# Nanobody mutations against a bacterial HNH endonuclease

Target, the HNH endonuclease: MHFHLRPNFSVILMSRRKNAPYRDRVEESGRVLIYEGHDVPQKEGHPPSKKTDQPRKSPNGKLTQNGLFEEAALKAKRGDADTETVAVYEKIHTGIWAFNGLFLLTDSYQESDGNRLVFKFRLELADSTDLPGIHSDALPHTRIIPSEVKQAVWKRDGGKCVQCGAIDNLHFDHDIPYSKGGSSLLVQNIRLLCARHNLLKHDKIE

Starting nanobody, numbered sequentially along its chain: EVQLVESGGGVVQPGGSLRLSCVASRISESLMLMAWYRQTPGNQRDWLATILPGGITAYADSVKGRFTVSRDNAKNTVYLQMNSLRPEDTALYYCRDLFNEYWGQGTLVTVSS

Computed backbone of the complex, before any changes:
């Protein structure tokens, strides 16, 4: 969690891998992310972080990243501030982060995980890449593709654009668009494209 | 620990171009959240550009249209292409790893007629 980077957006790093340290949920057919807040750092001689409530404030009274995201979400929900824009990245392999899209932070709440209280943040997928202070060179995402599908596609396509072999700015793209009934659950309907070929495909120019 | 090394600074005429490089060492995730800053003597570091994975970039108004940030993940390198340089672009240029909150040592750019 990285609140308010320059110029004016936040970043969330998520994982849905087996043994992920946090319990993120994807809801509403891949258009909503329920992101779990972060624990106190584990320190030798201290209680286990997984048995301690996630902190709103550090011991010095400053807001944690949980507290900053909570405040922003609740201010926007009650109409006291603009909605925070969040870039969401998912760890699909060691050292490999997939971009899941731009989201809007619309709500925050706490819930019990059976051992302690954790923060939950509601993130709704944005329908536009034209957000304040941010330029994206790719089309908006229509949903979060399941992690297992992204992992299989990455392995199949060798971490490269299938059209030009580029290894930078890669996007997971539907052969039959999700908005037209294409499945995000089928590895054969998803491929890696660089930003250029992703845009050219959607403009119907290859 | 991340070490960031900037290079490509030098002396150039007004209207000229330079390409700065920032090479990260010692971690595979070091180029995820990167930014460029510059500093003149006696002033705070000014933010210039940010680059994230997924083709997301942002620029300060003072450099928009003249500077371009890019990355090469295979080389663990971020670039700042600076075109149409002006005397007021004379500064010490830094890259920053926003994820780990590290700074490079800086590379000097002098724009002089």
């Amino acid at each position: 969690m990285h609140f308010h980077l320059r110029p004016n957006f936040s970043v969330i790093l998520m994982s849905r891998r087996k043994n992920a340290p946090y319990r993120d949920r994807v809801e509403e057919s891949g258009r909503v992310l329920i992101y779990e807040g972060h624990d106190v750092p584990q320190k030798e001689g201290h209680p286990p972080s997984k048995k301690t409530d996630q902190p709103r404030k550090s011991p010095n009274g400053k807001l944690t990243q949980n507290g900053l995201f909570e405040e922003a979400a609740l201010k926007a929900k009650r109409g006291d501030a603009d909605t925070e824009t969040v870039a969401v990245y998912e760890k699909i392999h060691t050292g490999i982060w997939a971009f899941n899209g731009l989201f809007l932070l619309t709500d925050s709440y706490q819930e019990s995980d059976g051992n302690r209280l954790v923060f939950k943040f509601r993130l709704e997928l944005a329908d536009s890449t034209d957000l304040p202070g941010i330029h994206s060179d790719a089309l908006p995402h229509t949903r979060i593709i399941p992690s297992e599908v992204k992992q299989a596609v990455w392995k199949r396509d060798g971490g490269k654009c299938v059209q030009c072999g580029a290894i930078d700015n890669l996007h997971f793209d539907h052969d039959i668009p999700y908005s037209k009934g294409g499945s995000s659950l089928l590895v054969q309907n998803i491929r890696l494209l660089c930003a250029r070929h992703n845009l050219l495909k959607h403009d119907k120019i290859e | 620990e991340v070490q960031l090394v900037e290079s490509g600074g030098g002396v150039v005429q007004p209207g000229g171009s330079l390409r700065l490089s920032c090479v990260a060492s010692r971690i595979s995730e070091s180029l995820m959240l990167m930014a460029w800053y510059r500093q003149t003597p006696g002033n705070q570091r000014d933010w210039l550009a940010t680059i994230l994975p997924g083709g997301i970039t942002a620029y300060a108004d003072s450099v928009k249209g003249r500077f371009t940030v890019s990355r090469d993940n295979a080389k663990n390198t971020v670039y700042l292409q600076m075109n149409s340089l002006r005397p007021e672009d004379t500064a010490l240029y830094y890259c920053r790893d926003l994820f780990n909150e590290y700074w490079g040592q800086g590379t000097l750019v002098t724009v002089s007629s």

All structures and effects on binding described here come from computer prediction, not from laboratory experiments.

## CDR1 and CDR2 along the target's strands

Q: Sort L33P+G55A by its prediction: stronger binder, weaker binder, or no change?

A: A predicted weaker binder, with no reliable pose to inspect. In the starting design, binder Leu33 in CDR1 rests on target Val11, and binder Gly55 in CDR2 forms a backbone hydrogen bond with target Asp137. Proline and alanine both restrict the backbone more than the residues they replace, which may distort the loops, but neither can be singled out.

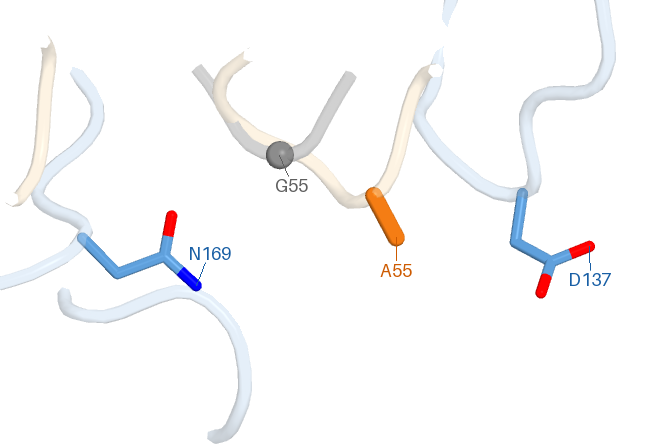
G55A near target Asp137 and Asn169, with the old side chain gray, the new one orange and target residues blue. In every panel, a dashed line is a polar contact in that particular model; the text goes by what most predictions agree on, which may be fewer bonds.

Q: Would swapping the incumbent, still the starting design, for M32L improve predicted binding?

A: No, it is a predicted setback. Binder Met32 in CDR1 lies against target Tyr89 and Trp97, whereas leucine keeps only Trp97. Nearby contacts rearrange: binder Leu33 moves from target Val11 to Leu13, and the bond to target Asp137 disappears. Branched leucine may fit this spot less comfortably than flexible methionine.

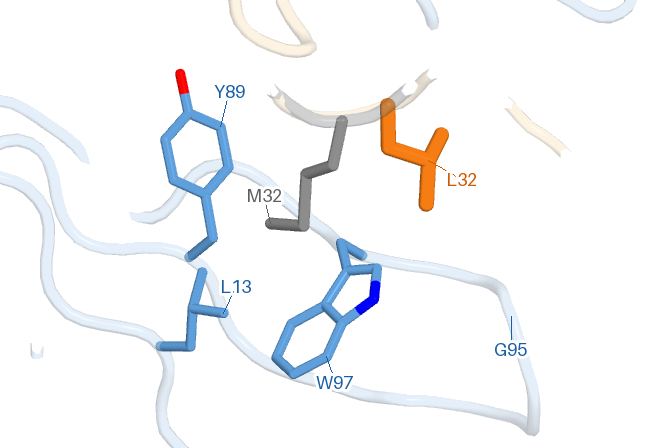
M32L beside target Tyr89 and Trp97.

Q: Is G54P expected to strengthen or weaken the complex?

A: It strengthens the modelled complex. Binder Gly54 in CDR2 only grazes the target, while proline settles against target Phe99 and His171. Its ring probably supplies missing nonpolar surface and steadies the loop. Binder Asn73 also gains a hydrogen bond to target Asn169, although the Val11 contact and Asp137 bond are lost. G54P becomes the incumbent.

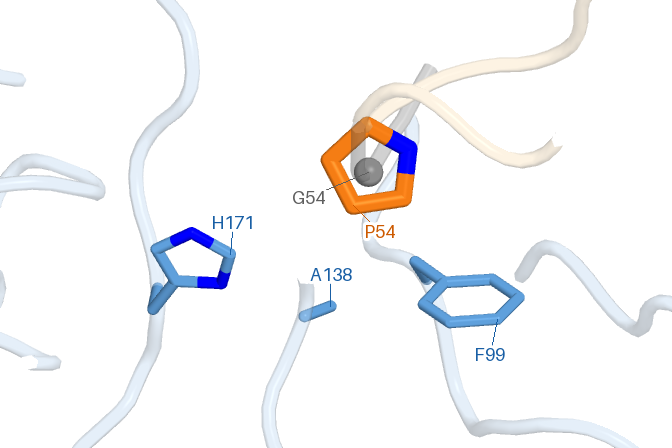
G54P beside target Phe99 and His171.

## CDR1 and CDR3 around target Trp97

Q: Which prediction fits S30N+M32L: stronger, weaker, or unchanged binding?

A: Weaker predicted binding. In CDR1, binder Ser30 skims target Gly95, and its replacement merely skims target Trp97. Position 32 has no consistent target contact with either side chain here, so the contacts explain little. M32L has already fared poorly alone, leaving the effect of S30N unresolved.

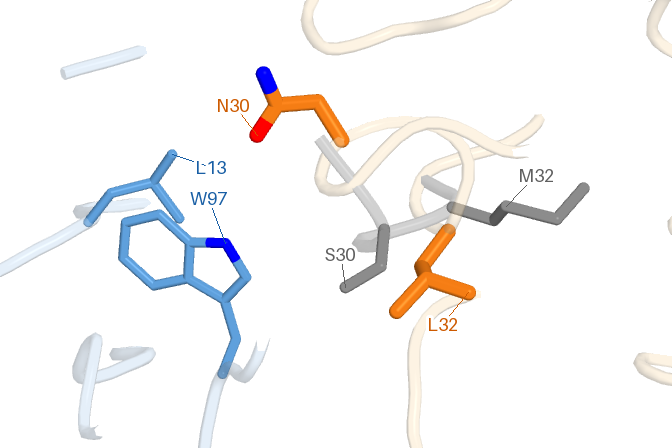
S30N+M32L near target Leu13 and Trp97, with the old binder overlaid on the new pose.

Q: Would replacing the incumbent with M32L+F99L be a predicted improvement?

A: No, a setback in the model. Binder Leu32 gains a contact with target Trp97, and leucine at binder position 99 in CDR3 touches target Leu13 and Trp97 just as phenylalanine does. However, binder Leu31 comes away from target Tyr89 and Trp97. The mutant may be trading a useful hydrophobic contact for a poorer one.

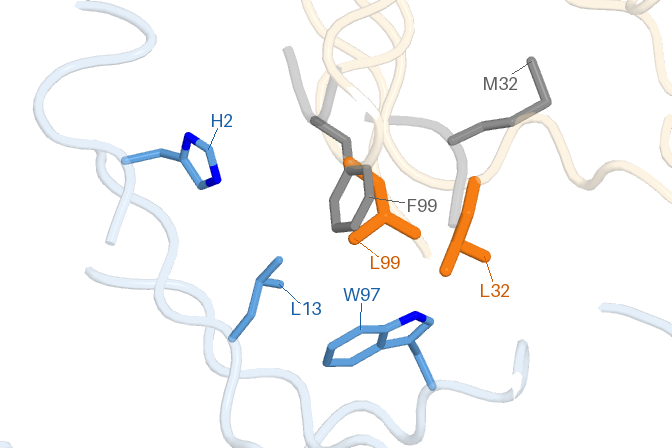
M32L+F99L near target His2, Leu13 and Trp97.

Q: Does E29S+S30N strengthen or weaken the predicted complex?

A: It strengthens it in the prediction. In the incumbent's CDR1, Glu29 only brushes target Lys91, Gly95 and Trp97, and Ser30 hardly reaches Gly95. Now binder Ser29 nestles against Gly95, while binder Asn30 pairs its backbone with Gly95, leans on target Ile96 and hydrogen-bonds to the Trp97 backbone. Binder Leu31, Leu33 and Phe99 gain target Leu13, Val11 and His2, respectively.

Asn30 makes no such bonds in the earlier mutant with Glu29 and Leu32, so its neighbors seem to matter. The smaller serine may let the loop approach, but the credit belongs to the pair. The incumbent is now E29S+S30N+G54P.

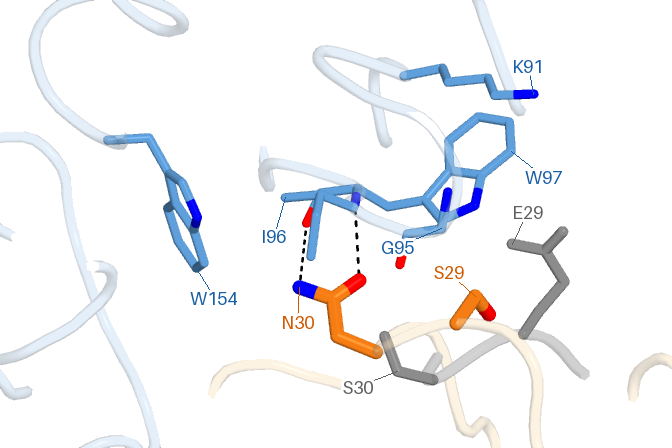
E29S+S30N beside target Gly95, Ile96 and Trp97.

## The hydrophobic face from target Phe9 to Leu13

Q: Sort L33I+L52G: is it a predicted stronger binder, a weaker one, or no different?

A: A weaker binder, as modelled. Binder Ile33 preserves leucine's contact with target Val11 and adds Tyr89. In CDR2, however, binder Leu52 covers target Phe9, and glycine has no side chain to do so. Uncovering that aromatic ring is a plausible cost, although the mutations are not tested separately.

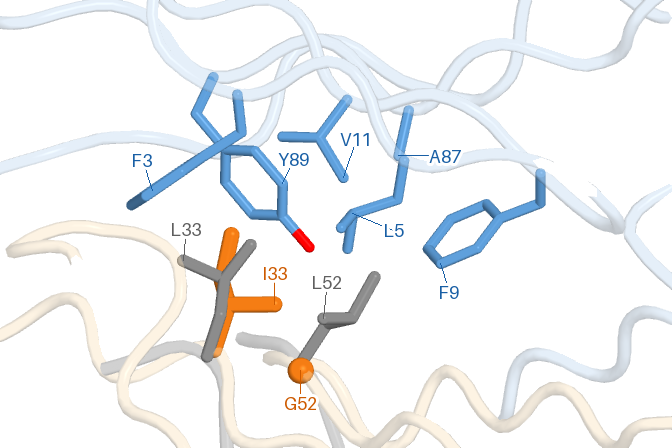
L33I+L52G near target Phe9, Val11 and Tyr89.

Q: Would trading the incumbent for L31Y+F99Y improve the computed binding?

A: No, it is a large predicted setback. Binder Leu31 spans target Leu13, Tyr89 and Trp97, but tyrosine loses Tyr89, and binder Ser29 leaves target Gly95. Binder Tyr99 retains target His2 and Leu13 and even adds a hydrogen bond from its backbone to His2. A bulky, polar-tipped ring at 31 may sit badly in this hydrophobic cluster, though F99Y could contribute too.

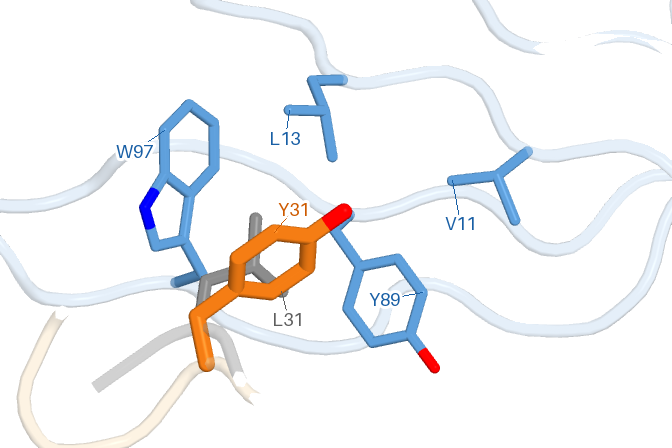
L31Y among target Leu13, Tyr89 and Trp97.

Q: Should P53N+F99L strengthen or weaken the modelled complex?

A: The prediction is that it weakens it. Binder position 53 in CDR2 hydrogen-bonds to target Tyr89 through its backbone, so asparagine preserves that link. Binder Leu99 keeps target Leu13 but loses His2. Binder Met32 gains target Tyr89 and Trp97, yet Ser29 and Asn30 release target Gly95 and Ile96. A looser CDR1 may explain the result, whichever mutation causes it.

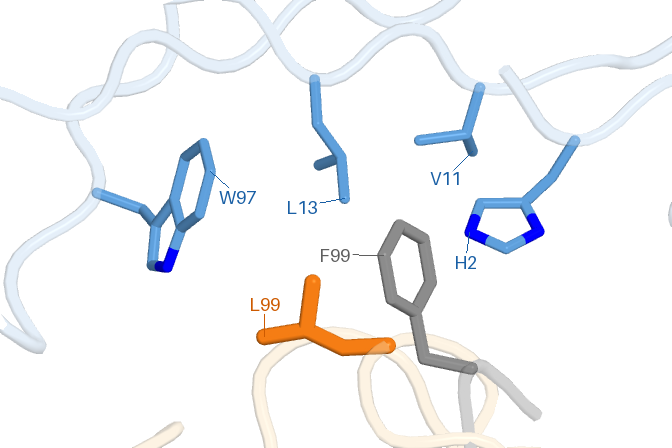
F99L near target His2 and Leu13.

## CDR2 between target Phe9 and Phe99

Q: Where does L52I+I56R fall in the predictions: stronger binder, weaker binder, or no change?

A: A much weaker predicted binder. Binder Ile52 still covers target Phe9. Binder Arg56 keeps isoleucine's contact with target Phe99, extends to Leu102 and Ser136, and hydrogen-bonds to the Thr129 backbone. These gains do not explain the decline. Burying a charge beside nonpolar residues may be costly, or isoleucine's branching may strain position 52.

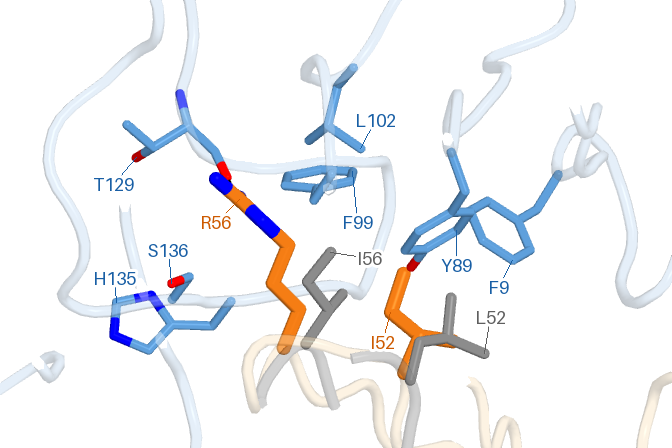
L52I+I56R near target Phe9, Phe99, Leu102 and Thr129.

Q: Would I56T be expected to improve on the incumbent?

A: No, the predicted setback is large. Binder Thr56 abandons target Phe99 for Ser136, and binder Asn30 loses target Ile96. New contacts from binder Thr57 and Ala58 to target His135 and Ile134 do not compensate. Threonine branches like isoleucine but is smaller and polar, suggesting that this site needs a substantial hydrophobic side chain.

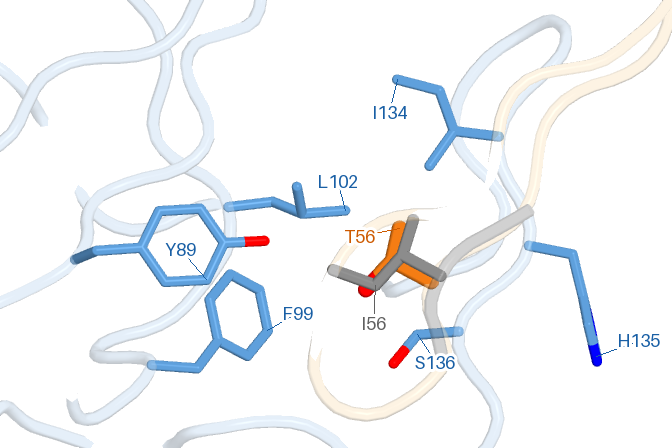
I56T near target Phe99 and Ser136.

Q: Is the complex predicted to be strengthened or weakened by L52D+P53K?

A: Greatly weakened in the prediction, and the pose is too uncertain to assign new contacts. The incumbent holds target Phe9 with Leu52 and target Tyr89 with the backbone of Pro53. Placing charges beside these aromatic residues, while removing proline's rigidity, could disrupt CDR2.

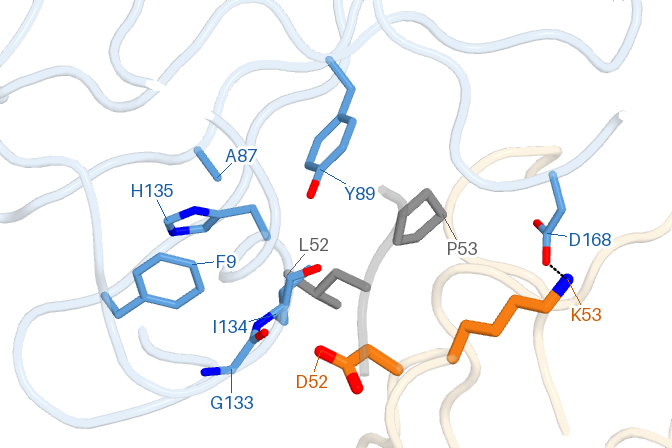
L52D+P53K near target Phe9 and Tyr89.

## The loops around target Leu13 and Tyr89

Q: Classify P53L+F99P: is predicted binding stronger, weaker, or the same?

A: Much weaker, according to the model. Binder Leu53 maintains the backbone bond to target Tyr89, while binder Pro99 touches target Leu13 but no longer His2. That small change scarcely accounts for so large a drop. Removing a proline from CDR2 and introducing one into CDR3 may unsettle either loop.

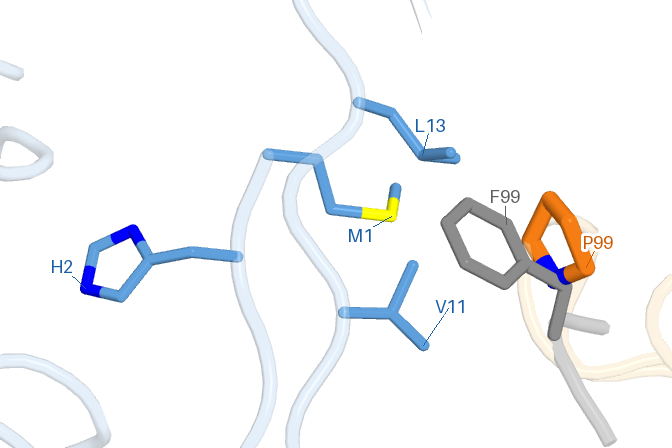
F99P near target His2 and Leu13.

Q: Would exchanging the incumbent for L31Y+F99N help predicted binding?

A: No, it is a major setback in the prediction. Binder Tyr31 retains only target Trp97, giving up Leu13 and Tyr89. Binder Asn99 loses target His2 and only glances off Leu13. Both mutations therefore seem to strip hydrophobic cover from Leu13. Both L31Y mutants fare badly, but each also alters position 99, so the blame cannot be divided.

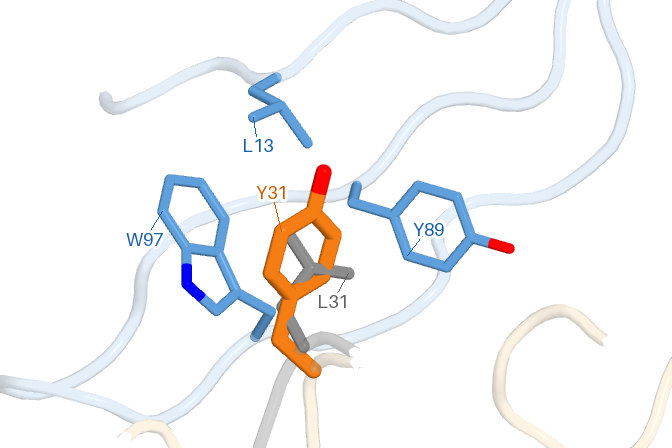
L31Y beside target Leu13, Tyr89 and Trp97.

Q: Does L33W strengthen or weaken the computed complex?

A: It weakens the predicted complex. Binder Leu33 rests on target Val11, whereas tryptophan spreads across target Phe3, Leu13, Tyr89 and Trp97. Meanwhile, binder Ser29 and Asn30 lose their hold on target Gly95 and Ile96. The large ring may wedge CDR1 away from that strand edge, costing more than its extra surface earns.

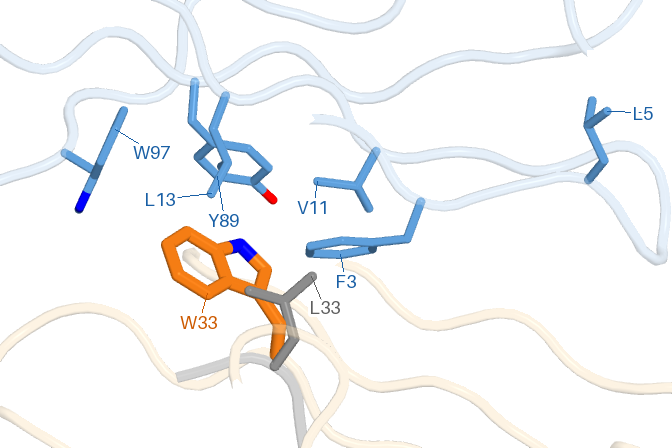
L33W among target Phe3, Val11, Leu13, Tyr89 and Trp97.

## CDR2 beside target Phe99 and His171

Q: Sort I56L by predicted effect: stronger binder, weaker binder, or no change?

A: Essentially no predicted change, so the incumbent keeps Ile56. Binder Leu56 stays on target Phe99 and also reaches Leu102 and Ser136. Leucine matches isoleucine in size and hydrophobicity, which apparently matter more here than the branch point or the added contacts.

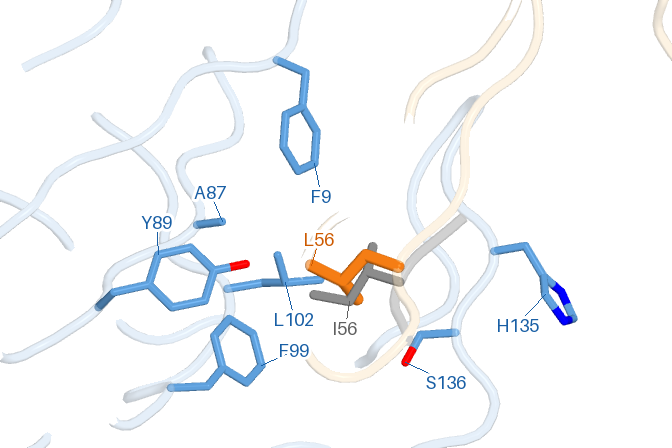
I56L beside target Phe99, Leu102 and Ser136.

Q: Would moving from the incumbent to L52I+I56H improve modelled binding?

A: No, it is a steep predicted setback. Binder Ile52 keeps target Phe9, and binder His56 touches target Phe99, Leu102 and Ile134 while hydrogen-bonding to Ser136. But the pose moves, separating binder Leu33 from target Val11 and binder Phe99 from target His2. A polar ring at 56 may fit poorly, although L52I, never tested alone, could also be responsible.

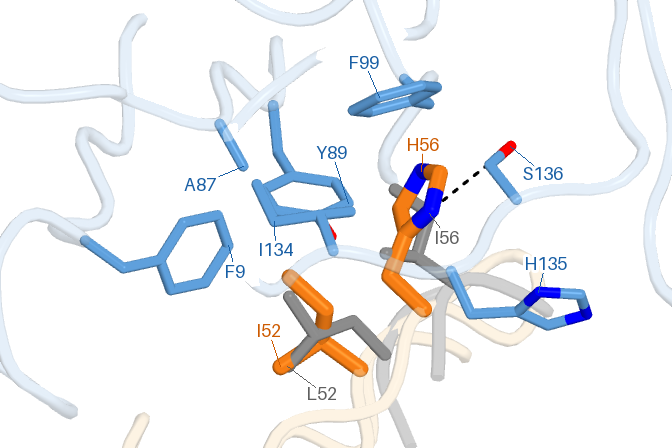
L52I+I56H near target Phe9, Phe99, Ile134 and Ser136.

Q: Is P54A predicted to strengthen or weaken the complex?

A: It weakens it considerably in the model. In the incumbent, Pro54 fits against target Phe99, Asn169 and His171, while alanine reaches only Phe99. Proline outperforms both glycine and alanine here, probably because its ring fills the site and restrains the loop.

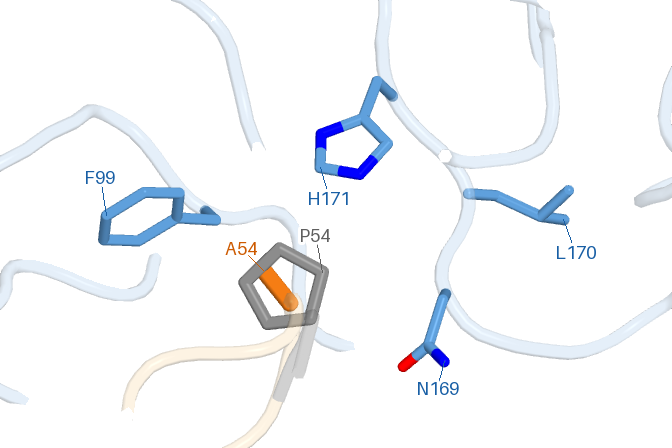
P54A near target Phe99, Asn169 and His171.

## The whole interface

The best design overall is E29S+S30N+G54P, predicted to bind far better than the start, with a confidently modelled interface.

Its sequence: EVQLVESGGGVVQPGGSLRLSCVASRISSNLMLMAWYRQTPGNQRDWLATILPPGITAYADSVKGRFTVSRDNAKNTVYLQMNSLRPEDTALYYCRDLFNEYWGQGTLVTVSS

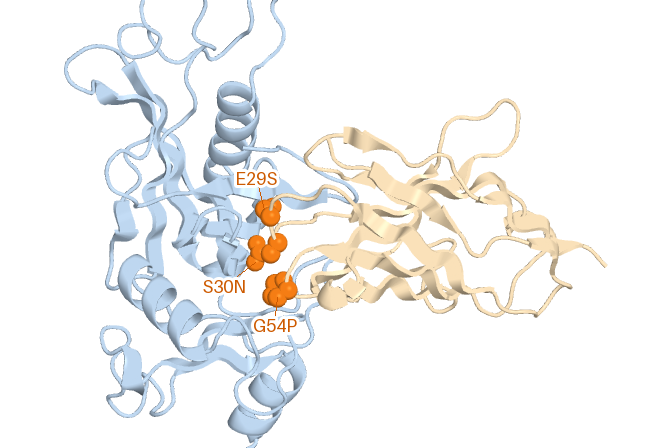
The final complex, with the target pale blue, the binder pale orange and the side chains that differ from the start as orange spheres.

In CDR2, the predictions favor proline at 54 against target Phe99, Asn169 and His171, and isoleucine or leucine at 56 against target Phe99. These are the clearest preferences, since single mutations isolate them. In CDR1, they favor small Ser29 together with Asn30, which hydrogen-bonds to the target backbone at Gly95 and Trp97. Methionine is preferred to leucine at 32, and leucine to tryptophan at 33, over target Val11.

Paired mutations suggest, less firmly, keeping binder Leu31 against target Leu13, Tyr89 and Trp97, Leu52 on target Phe9, Pro53 beside target Tyr89, and binder Phe99 against target His2 and Leu13. Binder Trp47, Thr50, Thr57, Ala58 and Asn73 also contact the target, but their alternatives are untested.

The predictions discourage polar or charged side chains at the hydrophobic CDR2 positions, oversized rings in CDR1, and shrinking the residues that cover the target's aromatic surface. They favor snug nonpolar packing and a CDR1 seated on the target's backbone over simply adding contacts.